# Mutating a nanobody against a Streptomyces anti-sigma factor antagonist

The nanobody studied here covers a mostly helical surface on an anti-sigma factor antagonist from Streptomyces. Leucines, an isoleucine and a valine give this patch a hydrophobic character, while serines, asparagines and arginines offer polar partners.

Target sequence: MTEPLSLSVHHADGPLALLRVEGELDLETAPTLRSRGLELMDAGRHHLVLDLAPVPFCDSSGLNAFINLLRHAGEHNGSLTLAAPPHSLSRLLELTGVGRLIPVHASADDALAAVRAGLGGTAPEPPQESGPDAGRPQD

Starting nanobody: QVQLVESGGGLVQAGGSLRLSCAASGFEFDPEYMAWYRQAPGKEREWVAAIITGLDRTKYADSVKGRFTISRDNAKNTVYLQMNSLKPEDTAVYYCYVLDERSYWGQGTQVTVSA

Here is the predicted structure of the unmutated complex.
């Protein structure tokens, strides 16, 4: 059955994954996001970036899912980062204070760069090639 | 069914201390995010401090860092705001906030700091 929330994994490299979230986040859909995020973290993606650009609506259920995922990431010494929230979601994050607890970036590219810098993986290691396409899906 | 009961507000002289309490009840699961906000007359409600219970992590607004401490009694599902070195600009109605599947607000408790 097709759900109203569409979730797709991008930029999965090592402990990092970007999860693109498309659709409304509410009481009915937030559990799906939470479950998918937990699956990725359990599979070794301890640093998760949520691309929120295609989220036209998010209520407190969606915010609760973000907080829950942040908590689980922390248990794995990982991180949760939010990227490209639309204006209404950005205001909700500000008003609730959640945007002070979870890093928020204006774009997915900025979020990915920030998380990668925290991992120390921006420079190639001597025994391997870290070229633009090394093991990544096409952007 | 959900209740947030705030207490501990009052009148205090600058430099003094107050401890606010917010008892949360009626939640199916323990809330993960609990916070304090405040609203001074004629101003927008502003976030003051928050705690993520699962991580035991706290964050503060810059205006209160080093003076205010948020904490939680896990057994009582009660969040506290210890306010030290109070200033007249801390005068506001202080609101407890709980984020669960829904947003819940307390009724507010007045804190007045006299010069």
């Amino acid at each position: 059955m097709t759900e109203p929330l569409s979730l797709s994994v991008h930029h999965a490299d090592g402990p990092l994954a970007l999860l693109r979230v498309e659709g409304e986040l509410d009481l009915e859909t937030a559990p799906t996001l939470r479950s998918r995020g937990l699956e990725l973290m359990d599979a070794g993606r301890h640093h998760l970036v949520l691309d929120l650009a295609p989220v036209p609506f998010c209520d407190s259920s969606g915010l609760n899912a973000f907080i829950n995922l942040l908590r689980h990431a922390g248990e794995h010494n990982g991180s949760l980062t939010l990227a490209a929230p639309p204006h209404s979601l950005s205001r909700l994050l500000e008003l609730t204070g959640v945007g002070r607890l979870i890093p928020v970036h204006a774009s997915a590219d900025d979020a990915l760069a920030a998380v990668r810098a925290g991992l120390g993986g921006t420079a190639p290691e001597p025994p391997q090639e870290s070229g633009p396409d090394a093991g990544r899906p096409q952007d | 069914q959900v209740q947030l009961v705030e207490s501990g507000g009052g009148l205090v002289q600058a430099g003094g201390s107050l401890r606010l309490s917010c008892a949360a009840s009626g939640f199916e699961f323990d809330p993960e995010y609990m916070a304090w906000y405040r609203q001074a007359p004629g101003k927008e409600r502003e976030w003051v401090a928050a705690i993520i219970t699962g991580l035991d992590r706290t964050k503060y607004a810059d205006s209160v860092k080093g003076r205010f401490t948020i904490s939680r009694d896990n057994a009582k599902n009660t969040v506290y705001l210890q306010m030290n070195s109070l200033k007249p600009e801390d005068t506001a109605v202080y609101y407890c906030y709980v984020l669960d599947e829904r947003s819940y607000w307390g009724q507010g408790t007045q804190v007045t700091v006299s010069a």

All structures and outcomes below are computed predictions, and real binding may differ. Residues are numbered sequentially along each chain, without an antibody numbering scheme. Each variant is built from, and compared with, the best design so far, called the reference.

## Tyr33Arg + Asp100Lys

Tyr33Arg + Asp100Lys is predicted to render the nanobody far less potent at binding the target. In the reference, Tyr33 of CDR1 lies against target Ile67 and Leu101 and hydrogen bonds to the backbone of target Thr96. Asp100 of CDR3 only grazes target Ser60 and Asn64. The variant has no reliable bound structure. A charged arginine plausibly suits the tyrosine's hydrophobic surroundings poorly, but either mutation could be responsible, and both are dropped.

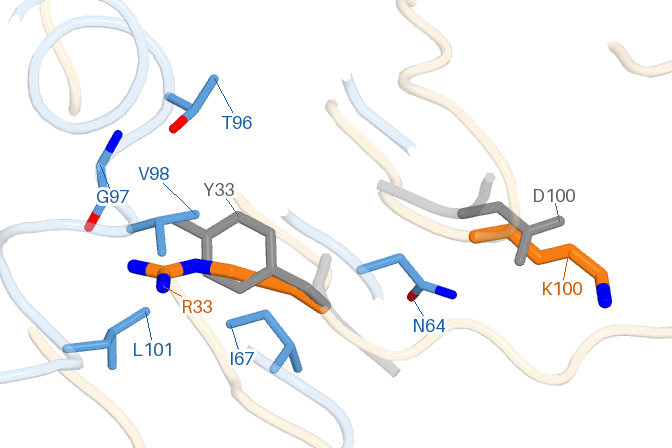
Tyr33Arg + Asp100Lys is overlaid on the reference pose, with old side chains in gray, new ones in orange, and target residues including Asn64, Ile67, Thr96 and Leu101 in blue. The close-ups each come from a single predicted structure, whose polar contacts are dashed; the text follows the consensus of the predictions, so the two can differ.

## Leu55Glu + Leu99Gln

Relative to the reference, Leu55Glu + Leu99Gln greatly weakens the modelled association. Leu55 of CDR2 rests on target Leu70, Arg71 and Gly74, while Leu99 of CDR3 meets target Ser60 and Leu63. The variant cannot be placed with any certainty. Polar side chains are costlier to remove from water than leucine, which may explain the loss. The starting design remains the reference.

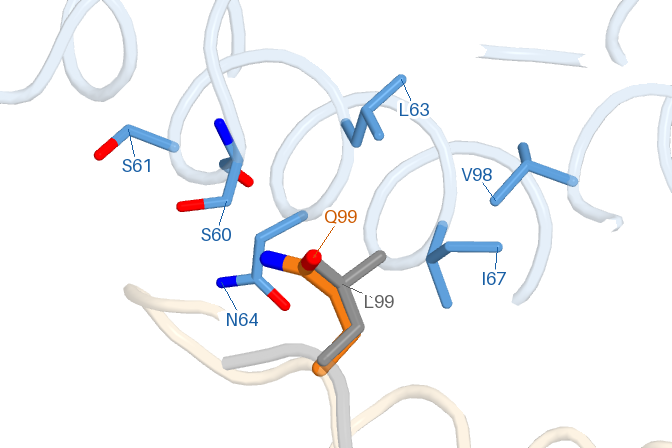
Leu99Gln is overlaid on the reference pose near target Ser60, Leu63, Ile67 and Val98.

## Tyr33Phe + Arg102Lys

Against the reference, Tyr33Phe + Arg102Lys likely loses on predicted binding. Phenylalanine keeps the ring that meets target Ile67 and Leu101, but has no hydroxyl to offer the backbone of target Thr96. Arg102 of CDR3 only brushes target Ser60, and lysine preserves its charge. The missing hydroxyl is therefore a reasonable suspect, although the pose is uncertain and the mutations are not separated. Neither is kept.

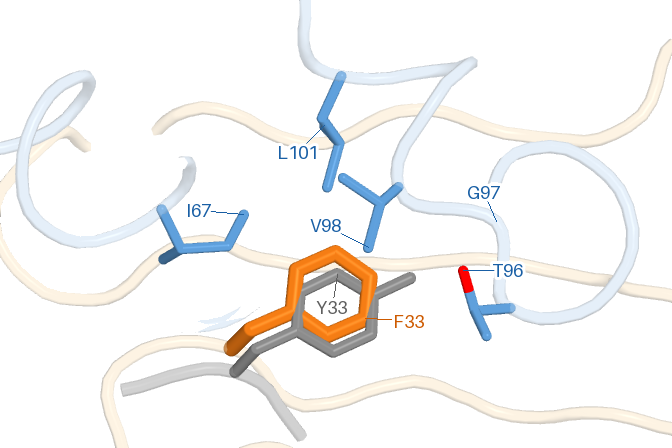
Tyr33Phe is shown with target Ile67, Thr96, Gly97, Val98 and Leu101.

## Asp56Gly + Glu101Ile

Asp56Gly + Glu101Ile makes predicted binding stronger. Position 56 in CDR2 has no lasting target contact before or after. In CDR3, Glu101 leans on target Leu27 and uses its backbone to hydrogen bond with target Ser60 and Ser61. Isoleucine keeps those bonds but loses the Leu27 contact, and elsewhere nanobody Ile52 gains packing against target Leu70.

Shedding two negative charges near an overall acidic target may help, as may a small adjustment of CDR2, but neither mutation can take the credit alone. The pair enters the reference.

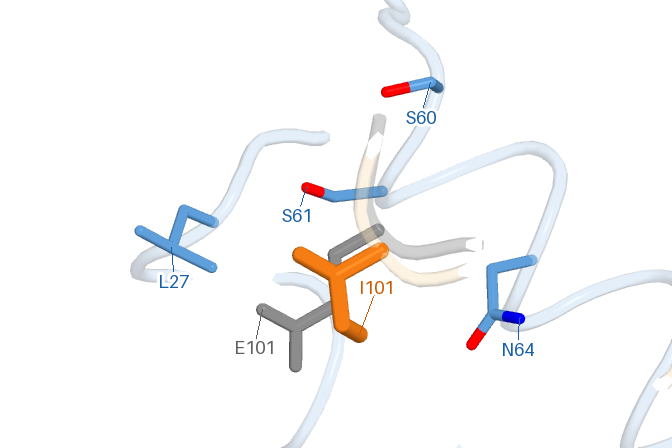
Glu101Ile is shown with target Leu27, Ser60, Ser61 and Asn64.

## Ser103Tyr

Ser103Tyr is expected to render the nanobody a much less potent binder. The small CDR3 serine makes only glancing contact with target Ser60, and with tyrosine no dependable complex emerges. The bulky ring may crowd the interface or disturb the loop, so even a lightly engaged position can have limits. Serine stays.

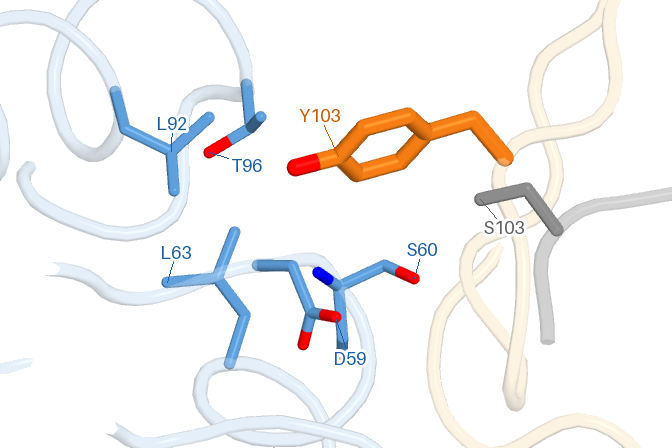
Ser103Tyr is shown with target Asp59, Ser60, Leu63, Leu92 and Thr96.

## Glu32Leu + Asp100Tyr

Compared with the reference, Glu32Leu + Asp100Tyr sharply weakens the computed association. Glu32 of CDR1 lies against target Asn68 and Arg71, forming a hydrogen bond with the first and a salt bridge with the second. The backbone of nanobody Asp100 hydrogen bonds to target Asn64 in this reference.

The variant's placement is unresolved. A leucine side chain can supply neither of the glutamate's polar interactions, which suggests one cause, though the large tyrosine could also contribute. Both mutations are discarded.

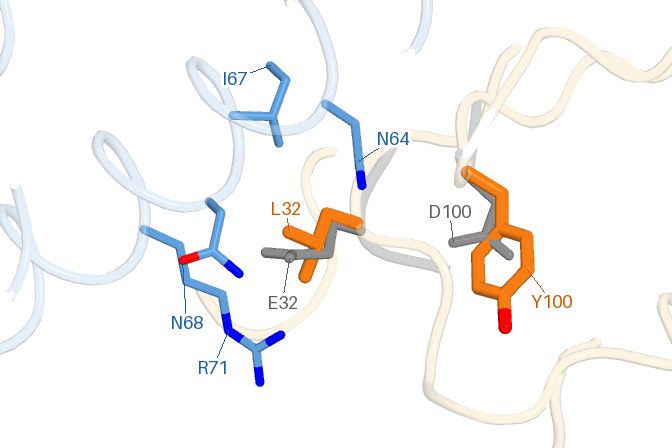
Glu32Leu + Asp100Tyr is shown with target Asn64, Ile67, Asn68 and Arg71.

## Asp30Arg

Against the reference, Asp30Arg likely wins on modelled binding. Neither residue at this CDR1 position touches the target consistently, so the contacts do not explain the gain. Reversing the charge might improve longer-range attraction to the acidic target or change the loop's preferred shape. Arg30 is carried forward with Gly56 and Ile101.

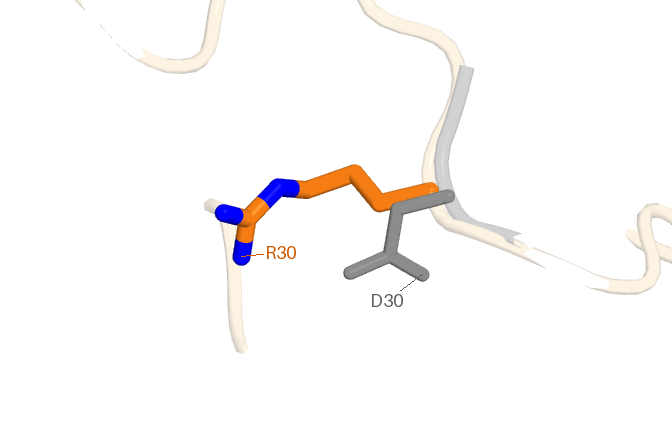
Asp30Arg is shown with no target residue close enough to be drawn.

## Leu99Gln

Leu99Gln makes predicted binding far weaker. The reference leucine fits against target Ser60 and Leu63, whereas the glutamine variant finds no well-defined position on the target. Glutamine is similar in size, so its polar amide is the probable problem. This mutation alone could account for the earlier loss with Leu55Glu, leaving that partner's effect unknown. Leu99 is retained.

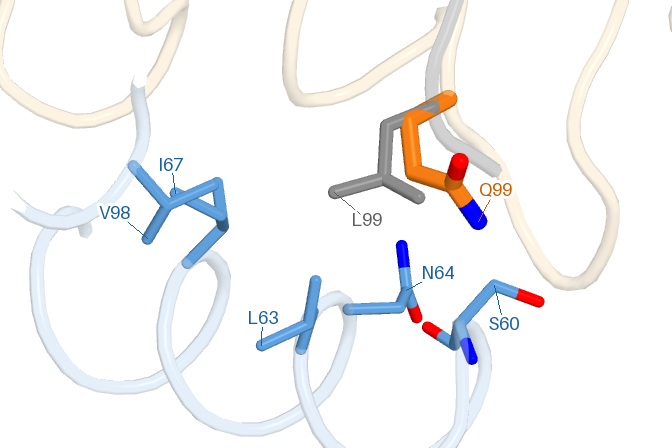
Leu99Gln is superimposed on the reference pose beside target Ser60, Leu63, Asn64, Ile67 and Val98.

## Tyr33Leu + Ile101Phe

Tyr33Leu + Ile101Phe is predicted to leave the nanobody far less potent at binding. In the reference, Tyr33 contacts target Ile67, Val98 and Leu101 and bonds to the Thr96 backbone, while nanobody Ile101 holds target Ser60 and Ser61 through its main chain. The variant yields no trustworthy contacts. Leucine lacks the tyrosine's ring and hydroxyl, and phenylalanine adds bulk to CDR3, so either could be at fault. The reference is unchanged.

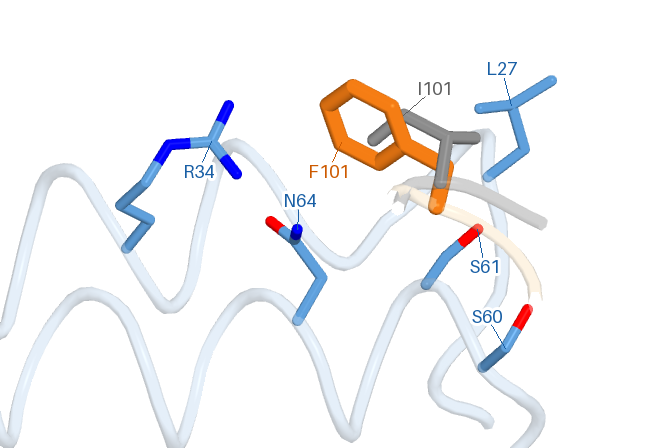
Ile101Phe is shown with target Leu27, Arg34, Ser60, Ser61 and Asn64.

## Asp100His

Relative to the reference, Asp100His leaves the modelled association about the same. Aspartate skims target Ser60 and Asn64, and histidine skims only Asn64. This CDR3 side chain seems to contribute little, and its negative charge appears dispensable, although that does not establish that the earlier lysine and tyrosine are harmless. Asp100 stays.

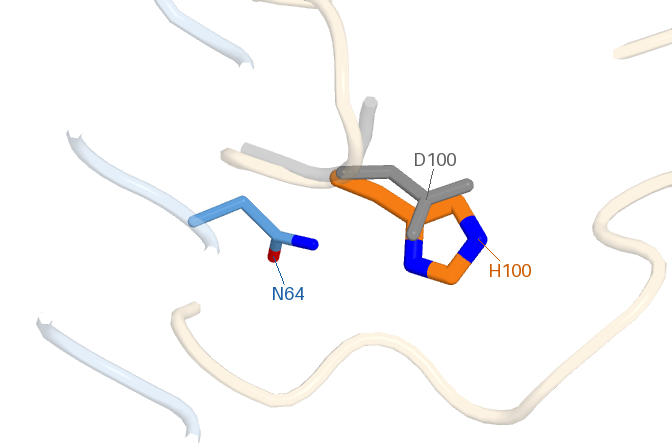
Asp100His is shown beside target Asn64.

## Tyr33Leu

Against the reference, Tyr33Leu likely loses on computed binding by a wide margin. Tyrosine spans target Ile67, Val98 and Leu101 while reaching the Thr96 backbone, and leucine gives no convincing bound arrangement. Together with the arginine and phenylalanine variants, this suggests that the site needs both an aromatic ring and a hydroxyl. It also means that the earlier paired loss says little about Ile101Phe. Tyr33 is retained.

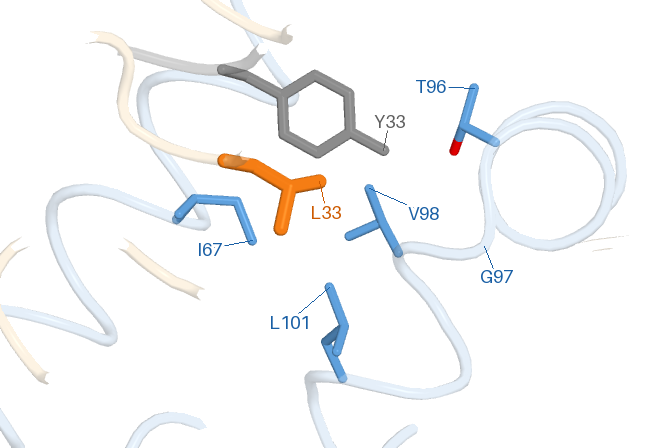
Tyr33Leu is shown with target Ile67, Thr96, Gly97, Val98 and Leu101.

## Glu28Pro + Ser103Glu

Glu28Pro + Ser103Glu is expected to make binding stronger. Position 28 in CDR1 forms no persistent target contact with either side chain. At position 103, glutamate keeps the serine's faint contact with target Ser60 and adds an equally faint one with target Thr96.

Such small differences hardly explain the gain. Proline may stiffen CDR1, or the flexible glutamate may find a fit that tyrosine cannot. Both mutations join the reference.

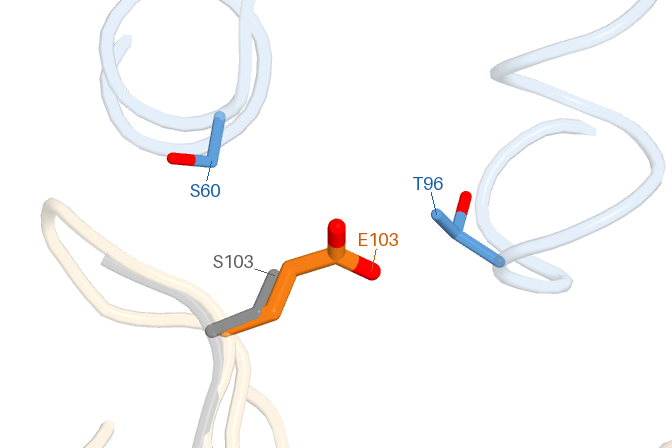
Ser103Glu is shown with target Ser60 and Thr96.

## Ala50Arg + Arg102Lys

Ala50Arg + Arg102Lys renders the nanobody much less potent in predicted binding. Ala50 of CDR2 just reaches target Leu101, and nanobody Arg102 just reaches target Ser60. The variant has no clear binding mode. A long, charged arginine may not fit where a methyl group sits beside a leucine. However, Arg102Lys also appears in an earlier losing pair and cannot be assumed harmless. Neither is adopted.

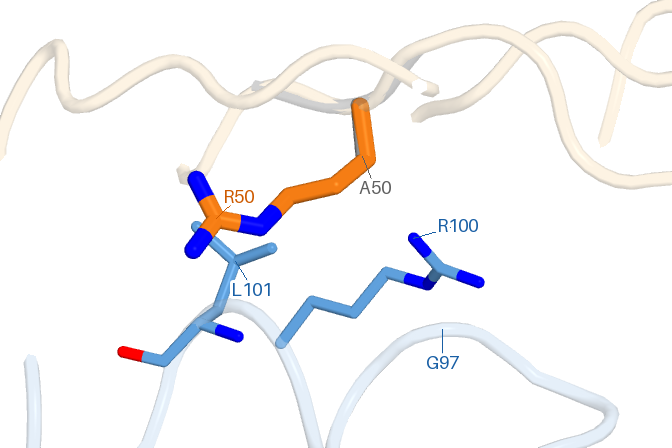
Ala50Arg is overlaid on the reference pose near target Gly97, Arg100 and Leu101.

## Ile101Glu + Glu103Gln

Relative to the reference, Ile101Glu + Glu103Gln weakens the predicted association. The restored Glu101 keeps its backbone hydrogen bond to target Ser60 but loses the bonding to Ser61. Gln103 grazes target Ser60 and Thr96 just as glutamate does. Elsewhere, nanobody Tyr33 gains a hydrogen bond to the backbone of target Gly97, and nanobody Arg57 loses its packing against target Leu101.

The lost contacts may outweigh the new one, though the two mutations' shares are unknown. Ile101 and Glu103 remain.

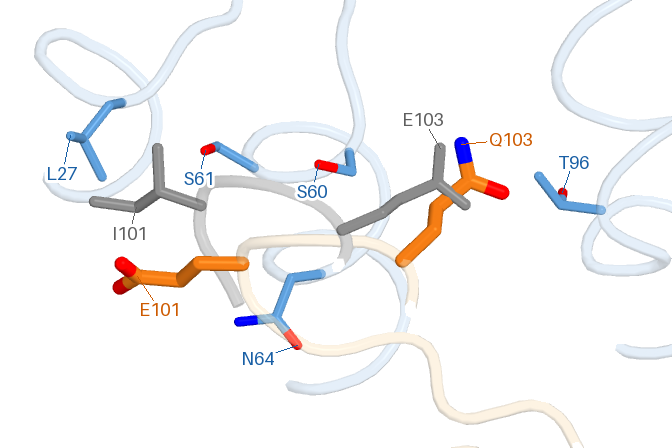
Ile101Glu + Glu103Gln is shown with target Leu27, Ser60, Ser61, Asn64 and Thr96.

## Glu32Asp + Ile101Glu

Against the reference, Glu32Asp + Ile101Glu likely loses heavily on modelled binding. Asp32 preserves the packing and salt bridge with target Arg71, and adds contact with target Ile67 and a hydrogen bond to target Asn68. Nanobody Glu101 keeps the backbone bonds to target Ser60 and Ser61 and regains contact with target Leu27.

The contacts do not account for this loss. The shorter aspartate may bring its charge too close to a hydrophobic surface, and Glu101 may carry an electrostatic cost. Added contacts need not improve a prediction, and the pair is dropped.

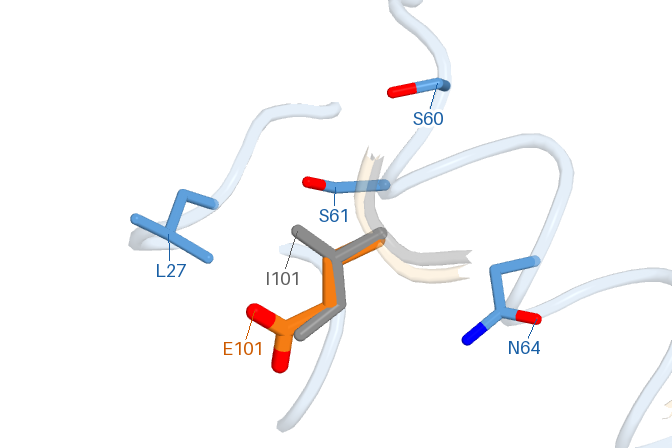
Ile101Glu is shown with target Leu27, Ser60, Ser61 and Asn64.

## The resulting design

The best design carries Glu28Pro + Asp30Arg + Asp56Gly + Glu101Ile + Ser103Glu. It is predicted to bind far better than the starting nanobody, and its interface is modelled with confidence.

Final sequence: QVQLVESGGGLVQAGGSLRLSCAASGFPFRPEYMAWYRQAPGKEREWVAAIITGLGRTKYADSVKGRFTISRDNAKNTVYLQMNSLKPEDTAVYYCYVLDIREYWGQGTQVTVSA

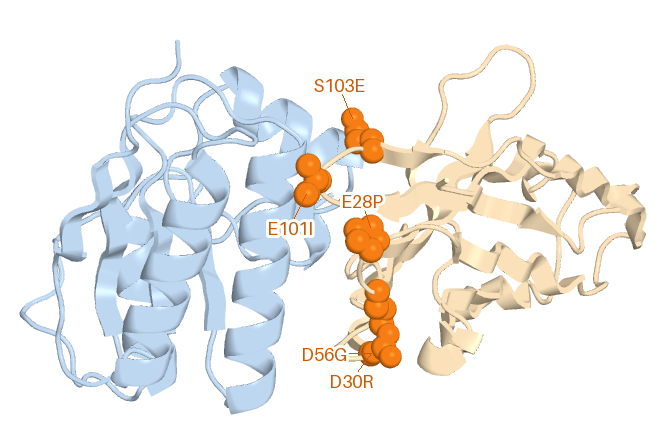
The whole final complex is shown with the target in pale blue, the nanobody in pale orange, and side chains that differ from the start as orange spheres.

## What this target wants from a binder

The predictions favor hydrophobic packing secured by a few polar interactions. The clearest preferences are for tyrosine at nanobody position 33, covering target Ile67, Val98 and Leu101 while bonding to the Thr96 backbone, and for nonpolar leucine at position 99, against target Ser60 and Leu63. They also favor glutamate at position 32, paired with target Arg71, and isoleucine over glutamate at position 101, whose backbone bonds to target Ser60 and Ser61. Both of those preferences rest on double mutations.

Other nanobody residues complete the modelled interface without being tested individually. Framework Tyr37 bonds to the backbone of target Leu95 and Thr96, and framework Trp47 covers target Gly97 and Arg100. In CDR2, hydrophobic Ile52 and Leu55 meet the surface around target Leu70, while Arg57 and Lys59 rest on target Leu101.

Around this core, the predictions favor nanobody Arg30, along with Gly56 and the Pro28 and Glu103 pair in the combinations tried. They argue against replacing Tyr33, making Leu99 polar or putting a bulky ring at position 103, and more tentatively against changing Glu32 or placing arginine at position 50. Overall, they favor preserving the main contact side chains and varying those that touch the target lightly or not at all.